# A nanobody against an archaeal NusB/RsmB/TIM44 domain-containing protein

The nanobody covers a largely helical surface of this archaeal NusB/RsmB/TIM44 domain-containing protein, where leucine, isoleucine and valine side chains lie among charged ones. All structures and binding effects described here are computed, and none has been tested by experiment.

Target sequence: MNDEDLVRILTNAGLAQFGDSLLNFAYSIALTETTGRPRGTKVQDKILADAAARAGLRKRLPRRVGRGDVANSLEALLGHVWLQKMITLEEIVSCLRLESPDHSKNFSILAEVALSKLRKQS

Starting nanobody: QVQLQESGGGLVQAGGSLRLSCAASGTISSFDFLGWYRQAPGKERELVAGIVTSTIIVYADSVKSRFTISRDNAKNTVYLQMNSLKPEDTAVYYCAAKRFTVTGEDYWGQGTQVTVSS

Predicted structure:
Amino acid sequence: MNDEDLVRILTNAGLAQFGDSLLNFAYSIALTETTGRPRGTKVQDKILADAAARAGLRKRLPRRVGRGDVANSLEALLGHVWLQKMITLEEIVSCLRLESPDHSKNFSILAEVALSKLRKQS
Amino acid sequence: QVQLQESGGGLVQAGGSLRLSCAASGTISSFDFLGWYRQAPGKERELVAGIVTSTIIVYADSVKSRFTISRDNAKNTVYLQMNSLKPEDTAVYYCAAKRFTVTGEDYWGQGTQVTVSS
Repeated sequence: MNDEDLVRILTNAGLAQFGDSLLNFAYSIALTETTGRPRGTKVQDKILADAAARAGLRKRLPRRVGRGDVANSLEALLGHVWLQKMITLEEIVSCLRLESPDHSKNFSILAEVALSKLRKQS
Repeated sequence: QVQLQESGGGLVQAGGSLRLSCAASGTISSFDFLGWYRQAPGKERELVAGIVTSTIIVYADSVKSRFTISRDNAKNTVYLQMNSLKPEDTAVYYCAAKRFTVTGEDYWGQGTQVTVSS
């Protein structure tokens, strides 16, 4: 995977929309399992943007992007990797349950796992 | 069944160092996560350092550059080198090993006390 291909993934709106649904579902599973009660929720852009930045995705994006674009890059990354069968839902949920008070840390770990899987494809 | 046993905790002066060891009763290379958590009195357990999918190393922001996680697969042992210790590092430190499966397999040690005096 070269840098140009990665940027195309990170800026793909369709992948971000799909990844948004995927991550909200996985996060809801993680919360349900952690609390023992059914929970449905959405991941806030602030959490995803911070996680994306910690994983180095912000540096790959155009300079004048907003927080929503940074959050979308993580969603697009996970959407792509999942659609390519490189990661399972169970792996995503397991990363989100690594029990950090800072939820953006768990998402940053997930982003690094996804990037690692892309590198192994080359 | 995998059993984890921590060692190397104790009392140390601020600025000092400790090395924690976590001995596993089985093969550690099969785990998707190997790591250290800590819990201070009155606080929630937090992730300190981890090795994810064999290659990705993560640290809590508060310990980054001061702590180093490592492993020795031949000895089935995970280590935490803790340098430049501060009183706020005082906690019980737990070793954890996890498999990312449908049922989830989480294994925890009993914990080892680390106390950093000023």

Numbering runs sequentially along each chain, without an antibody numbering scheme. At the start, the binder's CDR2 loop lies against target Ile109, Glu112 and Val113, and its CDR3 loop against target Glu90, Glu91, Ser94 and Leu98. Every mutation is in the binder, and each mutant is compared with the working design, the best one so far.

## The CDR2 loop

Q: What happens on changing threonine 53 to methionine?

A: The mutant comes out ahead in the prediction and becomes the working design. Threonine touches target Val113, while the longer methionine also reaches target Glu91. That extra packing may outweigh the loss of a salt bridge between binder Asp61 and target Arg54.

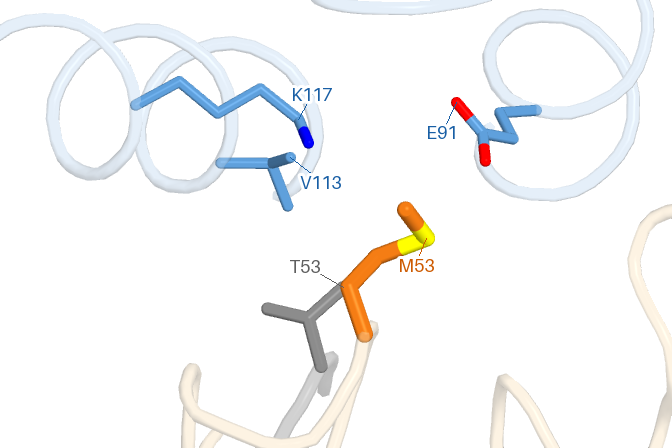
Threonine 53 (old, gray) to methionine (new, orange), with target Glu91, Val113 and Lys117 in blue. In every panel, a dashed line is a polar contact in that particular model; only those that persist from model to model count as bonds in the text.

Q: How does isoleucine 56 to asparagine fare?

A: It falls far behind in the prediction. Isoleucine rests against target Glu112, Val113 and Ser116, but with asparagine the binder cannot be placed reliably. A polar amide is probably a poor cover for Val113.

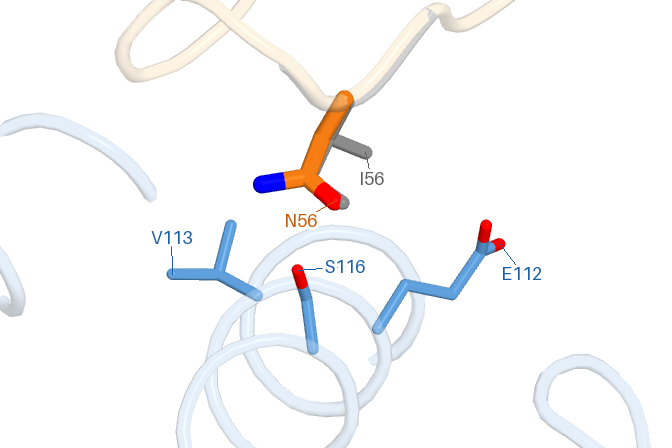
Isoleucine 56 to asparagine, laid onto the earlier pose, with target Glu112, Val113 and Ser116.

Q: What about valine 52 to isoleucine?

A: The prediction puts it far behind. Valine sits against target Ile109, and the mutant has no dependable binding position, which suggests little room for an extra carbon.

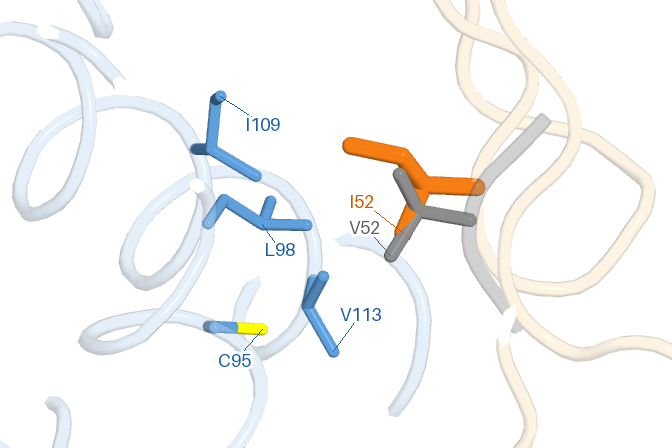
Valine 52 to isoleucine, with target Cys95, Leu98, Ile109 and Val113.

Q: And isoleucine 56 to valine?

A: This mutant comes out far ahead in the prediction and is carried forward. Valine keeps the contacts with target Glu112 and Val113 but no longer touches Ser116. A shorter, still nonpolar side chain may let the loop settle more closely.

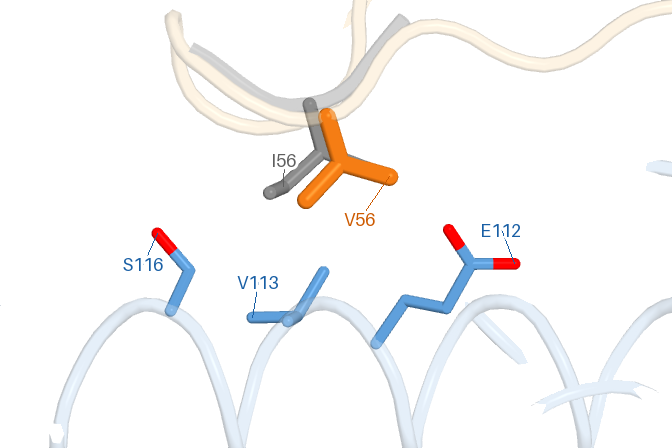
Isoleucine 56 to valine, with target Glu112, Val113 and Ser116.

Q: With Val56 in place, what does valine 52 to isoleucine do?

A: Again it comes out far behind in the prediction. Both side chains touch target Leu98 and Ile109, so the contacts do not explain the drop, though crowding is plausible.

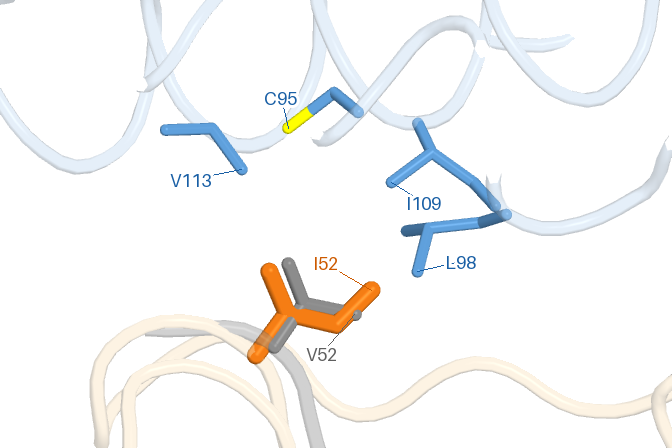
Valine 52 to isoleucine, with target Cys95, Leu98, Ile109 and Val113.

Q: What follows from isoleucine 57 to valine?

A: The prediction is about level, and Ile57 stays. Neither side chain has a lasting contact with the target. Binder Met53 loses touch with target Val113, at no evident cost.

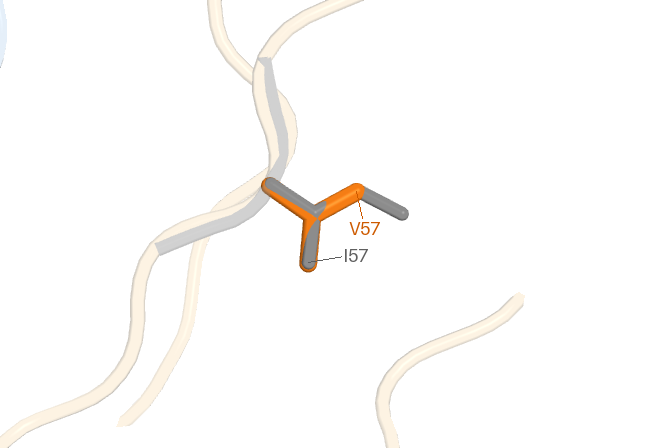
Isoleucine 57 to valine, with no target residue near enough to draw.

## The CDR3 loop

Q: What is the effect of glutamate 105 to lysine?

A: It comes out ahead in the prediction and joins the working design. Neither residue consistently touches the target, so contacts offer no explanation. The charge reversal might suit the acidic target surface near CDR3 from a distance.

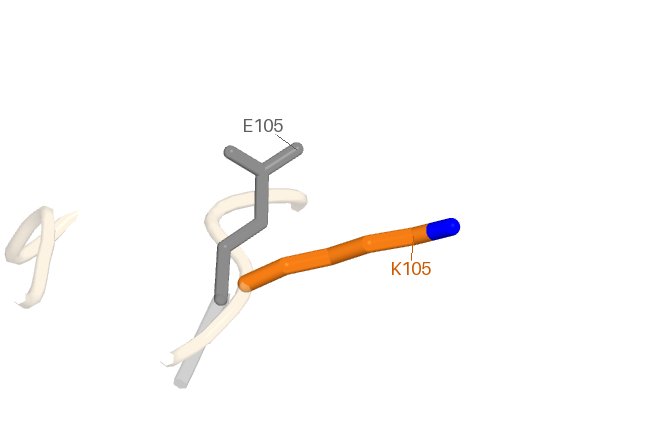
Binder glutamate 105 to lysine, with no target residue near enough to draw.

Q: How does phenylalanine 100 to leucine compare?

A: It lands far behind in the prediction. The ring lies across target Glu91, Ser94 and Leu98, whereas leucine gains Glu90 and gives up Leu98, presumably a valuable nonpolar partner. Binder Thr55 also loses its hydrogen bond to target Ser116, and binder Val102 its contact with Glu90. A like-charge pairing of binder Asp32 with Glu91 disappears too, without rescuing the mutant.

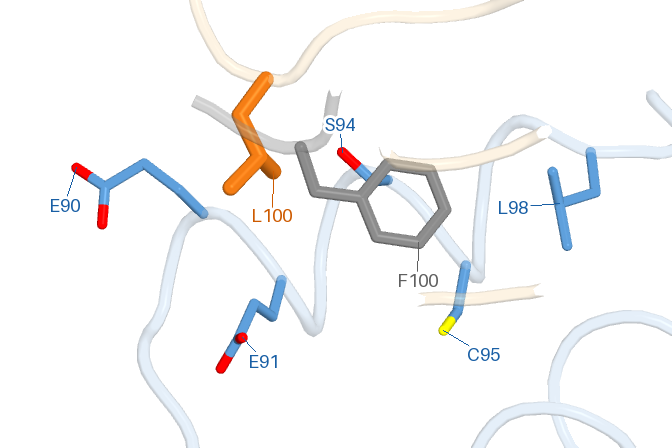
Phenylalanine 100 to leucine, with target Glu90, Glu91, Ser94, Cys95 and Leu98.

Q: And phenylalanine 100 to asparagine?

A: This mutant also trails by a wide predicted margin. Asparagine touches only target Glu90, apparently too small and polar to replace the ring. Binder Leu47 loses its backbone hydrogen bond to target Glu99, and binder Val102 leaves Glu90.

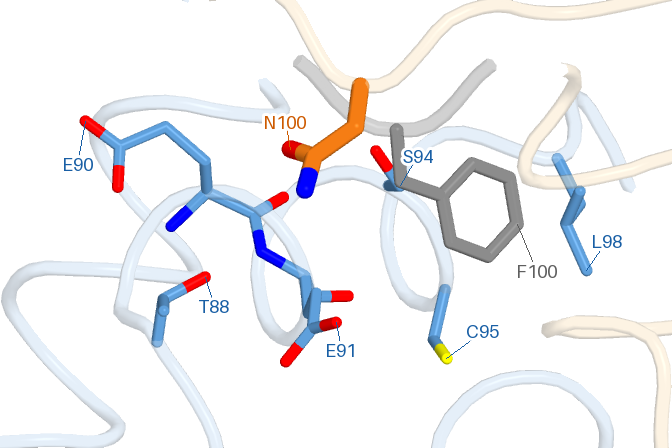
Phenylalanine 100 to asparagine, with target Glu90, Glu91, Ser94 and Leu98 among the residues drawn.

## Positions across CDR2 and CDR3

Q: What does tyrosine 59 to phenylalanine do?

A: The two come out about even in the prediction, and tyrosine stays. This position bonds to target Lys105 through its backbone, so removing the side-chain hydroxyl leaves that hydrogen bond intact.

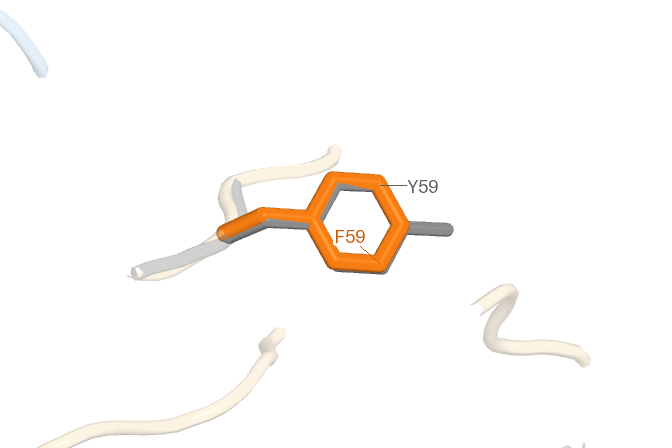
Tyrosine 59 to phenylalanine, with no target residue near enough to draw.

Q: What comes of phenylalanine 100 to tyrosine?

A: The mutant comes out far behind in the prediction. Its placement on the target is uncertain, so no new contacts can be trusted. The ring's site by target Glu91, Ser94 and Leu98 may have no room or partner for a hydroxyl.

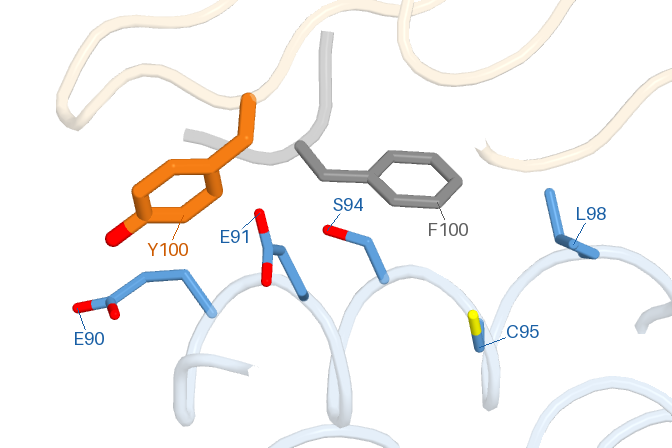
Phenylalanine 100 to tyrosine, laid onto the earlier pose, with target Glu90, Glu91, Ser94, Cys95 and Leu98.

Q: How does isoleucine 57 to arginine fare?

A: It comes out behind in the prediction. Neither residue holds a contact with the target, leaving the cause unclear. Isoleucine and valine, both branched near the backbone, may support the local strand better than arginine.

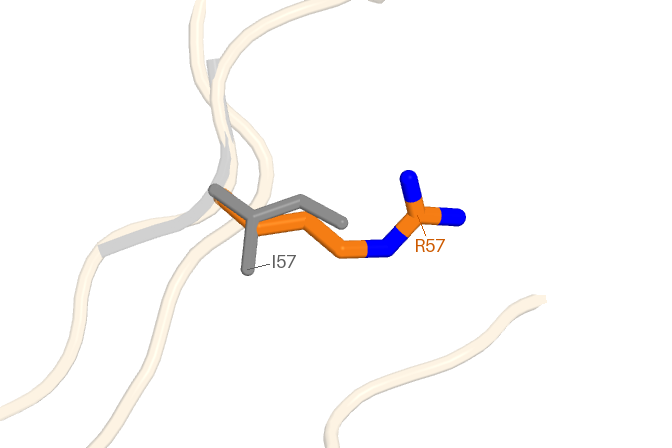
Isoleucine 57 to arginine, with no target residue near enough to draw.

Q: What about phenylalanine 100 to aspartate?

A: The prediction leaves it far behind, with no reliable arrangement of the complex. Aspartate removes the ring that covers target Leu98 and would bring negative charge near target Glu90 and Glu91, both probably unfavorable.

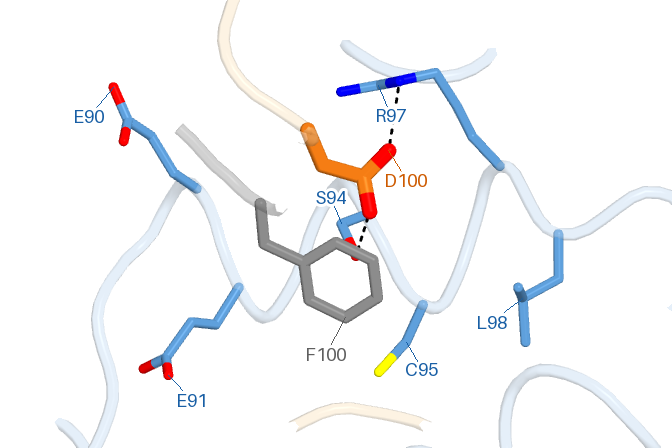
Phenylalanine 100 to aspartate, with target Glu90, Glu91, Ser94 and Leu98 among the residues drawn.

Q: What happens with valine 52 to proline?

A: It drops far behind in the prediction. Valine nestles against target Leu98 and Ile109, while the mutant finds no convincing position. Proline changes the side-chain shape and constrains the backbone, and either could spoil a close fit.

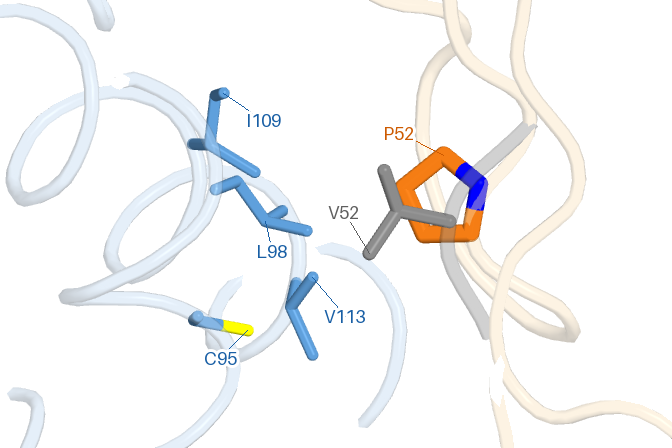
Valine 52 to proline, laid onto the earlier pose, with target Cys95, Leu98, Ile109 and Val113.

Q: What does returning valine 56 to isoleucine do?

A: It comes out behind in the prediction. Both residues touch target Glu112 and Val113, and binder Asp32 moves away from the like-charged target Glu91, so the contacts do not account for the loss. The result agrees with the earlier preference for valine.

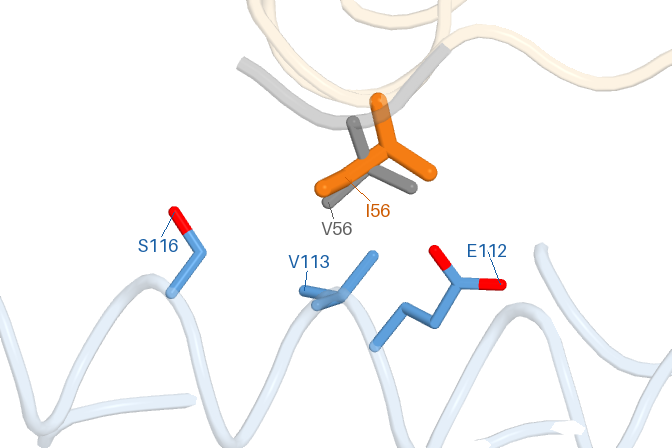
Valine 56 to isoleucine, with target Glu112, Val113 and Ser116.

Q: And phenylalanine 100 to histidine?

A: This mutant finishes far behind in the prediction. Histidine leaves target Glu91 and Leu98, touches Glu90 and Val93, and hydrogen bonds to Glu33 and, through backbone, to Ser94.

The interface shifts: binder Asp32 gains a hydrogen bond to target Ser94, and binder Asp106 a salt bridge to target Arg97. Meanwhile binder Val52, Thr55 and Val102 lose target Leu98, Ser116 and Glu90, respectively. The new polar bonds seem not to repay what is lost.

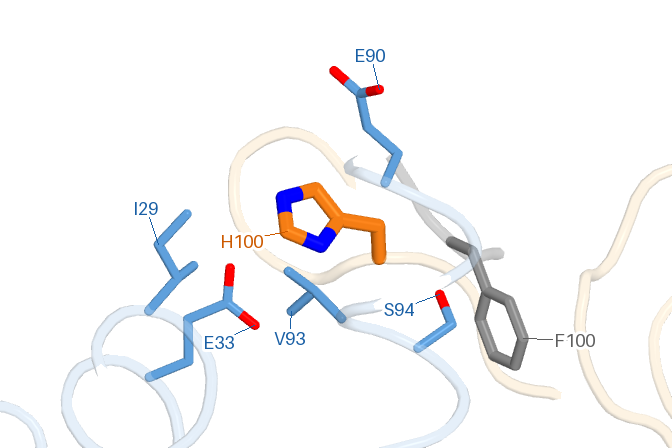
Phenylalanine 100 to histidine, with the old binder laid onto the new pose and target Ile29, Glu33, Glu90, Val93 and Ser94.

Q: What is the result of lysine 98 to tyrosine?

A: It comes out far behind in the prediction, and the binder's placement becomes uncertain. Lysine only grazes target Leu98, so lost packing explains little. The ring may crowd its neighbors, or the positive charge may matter near target Glu99.

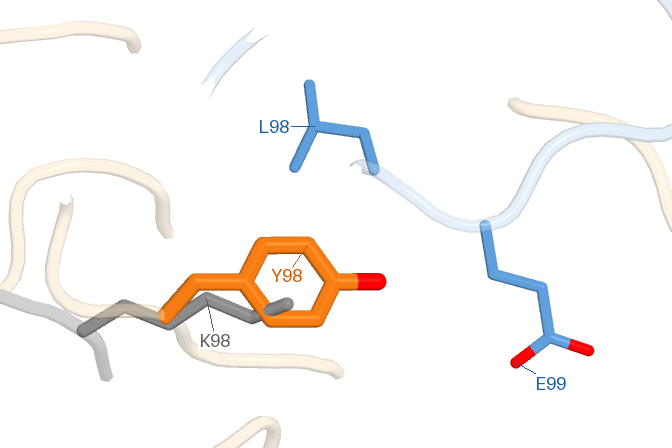
Binder lysine 98 to tyrosine, with target Leu98 and Glu99.

Q: How does valine 102 to isoleucine compare?

A: The prediction barely moves, and valine stays. Both lie against target Glu90, and the extra carbon finds no new partner.

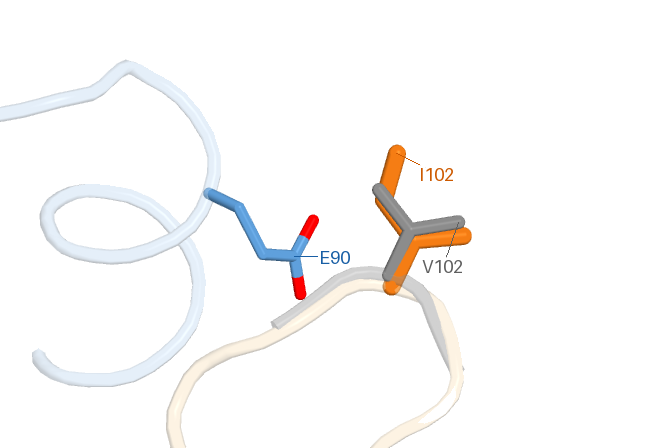
Valine 102 to isoleucine, with target Glu90.

Q: What about valine 58 to tyrosine?

A: It is roughly a tie in the prediction, so valine remains. Tyrosine keeps target Ile109 and adds target Lys105, but binder Tyr59 loses its backbone hydrogen bond to that lysine. Gain and loss may cancel.

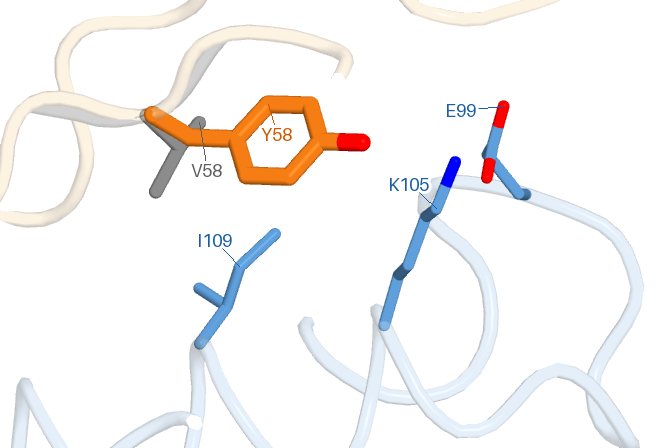
Valine 58 to tyrosine, with target Glu99, Lys105 and Ile109.

## The whole interface

The best design carries threonine 53 to methionine, isoleucine 56 to valine and glutamate 105 to lysine. It comes out far ahead of the start in the prediction, with a confidently modelled interface.

Final nanobody: QVQLQESGGGLVQAGGSLRLSCAASGTISSFDFLGWYRQAPGKERELVAGIVMSTVIVYADSVKSRFTISRDNAKNTVYLQMNSLKPEDTAVYYCAAKRFTVTGKDYWGQGTQVTVSS

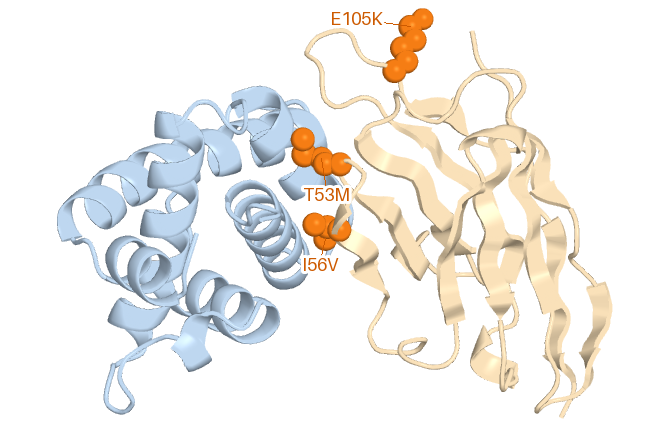
The final complex, with the target pale blue, the binder pale orange and the changed side chains as orange spheres.

The predictions favor closely fitted nonpolar side chains over target Leu98, Ile109 and Val113. On the binder, that means phenylalanine at 100, valine at 52 and 56, and methionine at 53, which reaches target Glu91, Val113 and Lys117. Lysine is preferred to tyrosine at binder position 98 and to glutamate at 105.

Around this core, binder Phe33 touches target Leu98, binder Tyr37, Leu47, Thr55 and Tyr59 supply hydrogen bonds, and binder Asp61 pairs with target Arg54 in the final model. Binder positions 58, 59 and 102 tolerate the substitutions tried, without gain.

The predictions argue against isoleucine or proline at 52, asparagine or isoleucine at 56, and arginine at 57. They also disfavor every replacement tried for Phe100, even one as similar as tyrosine.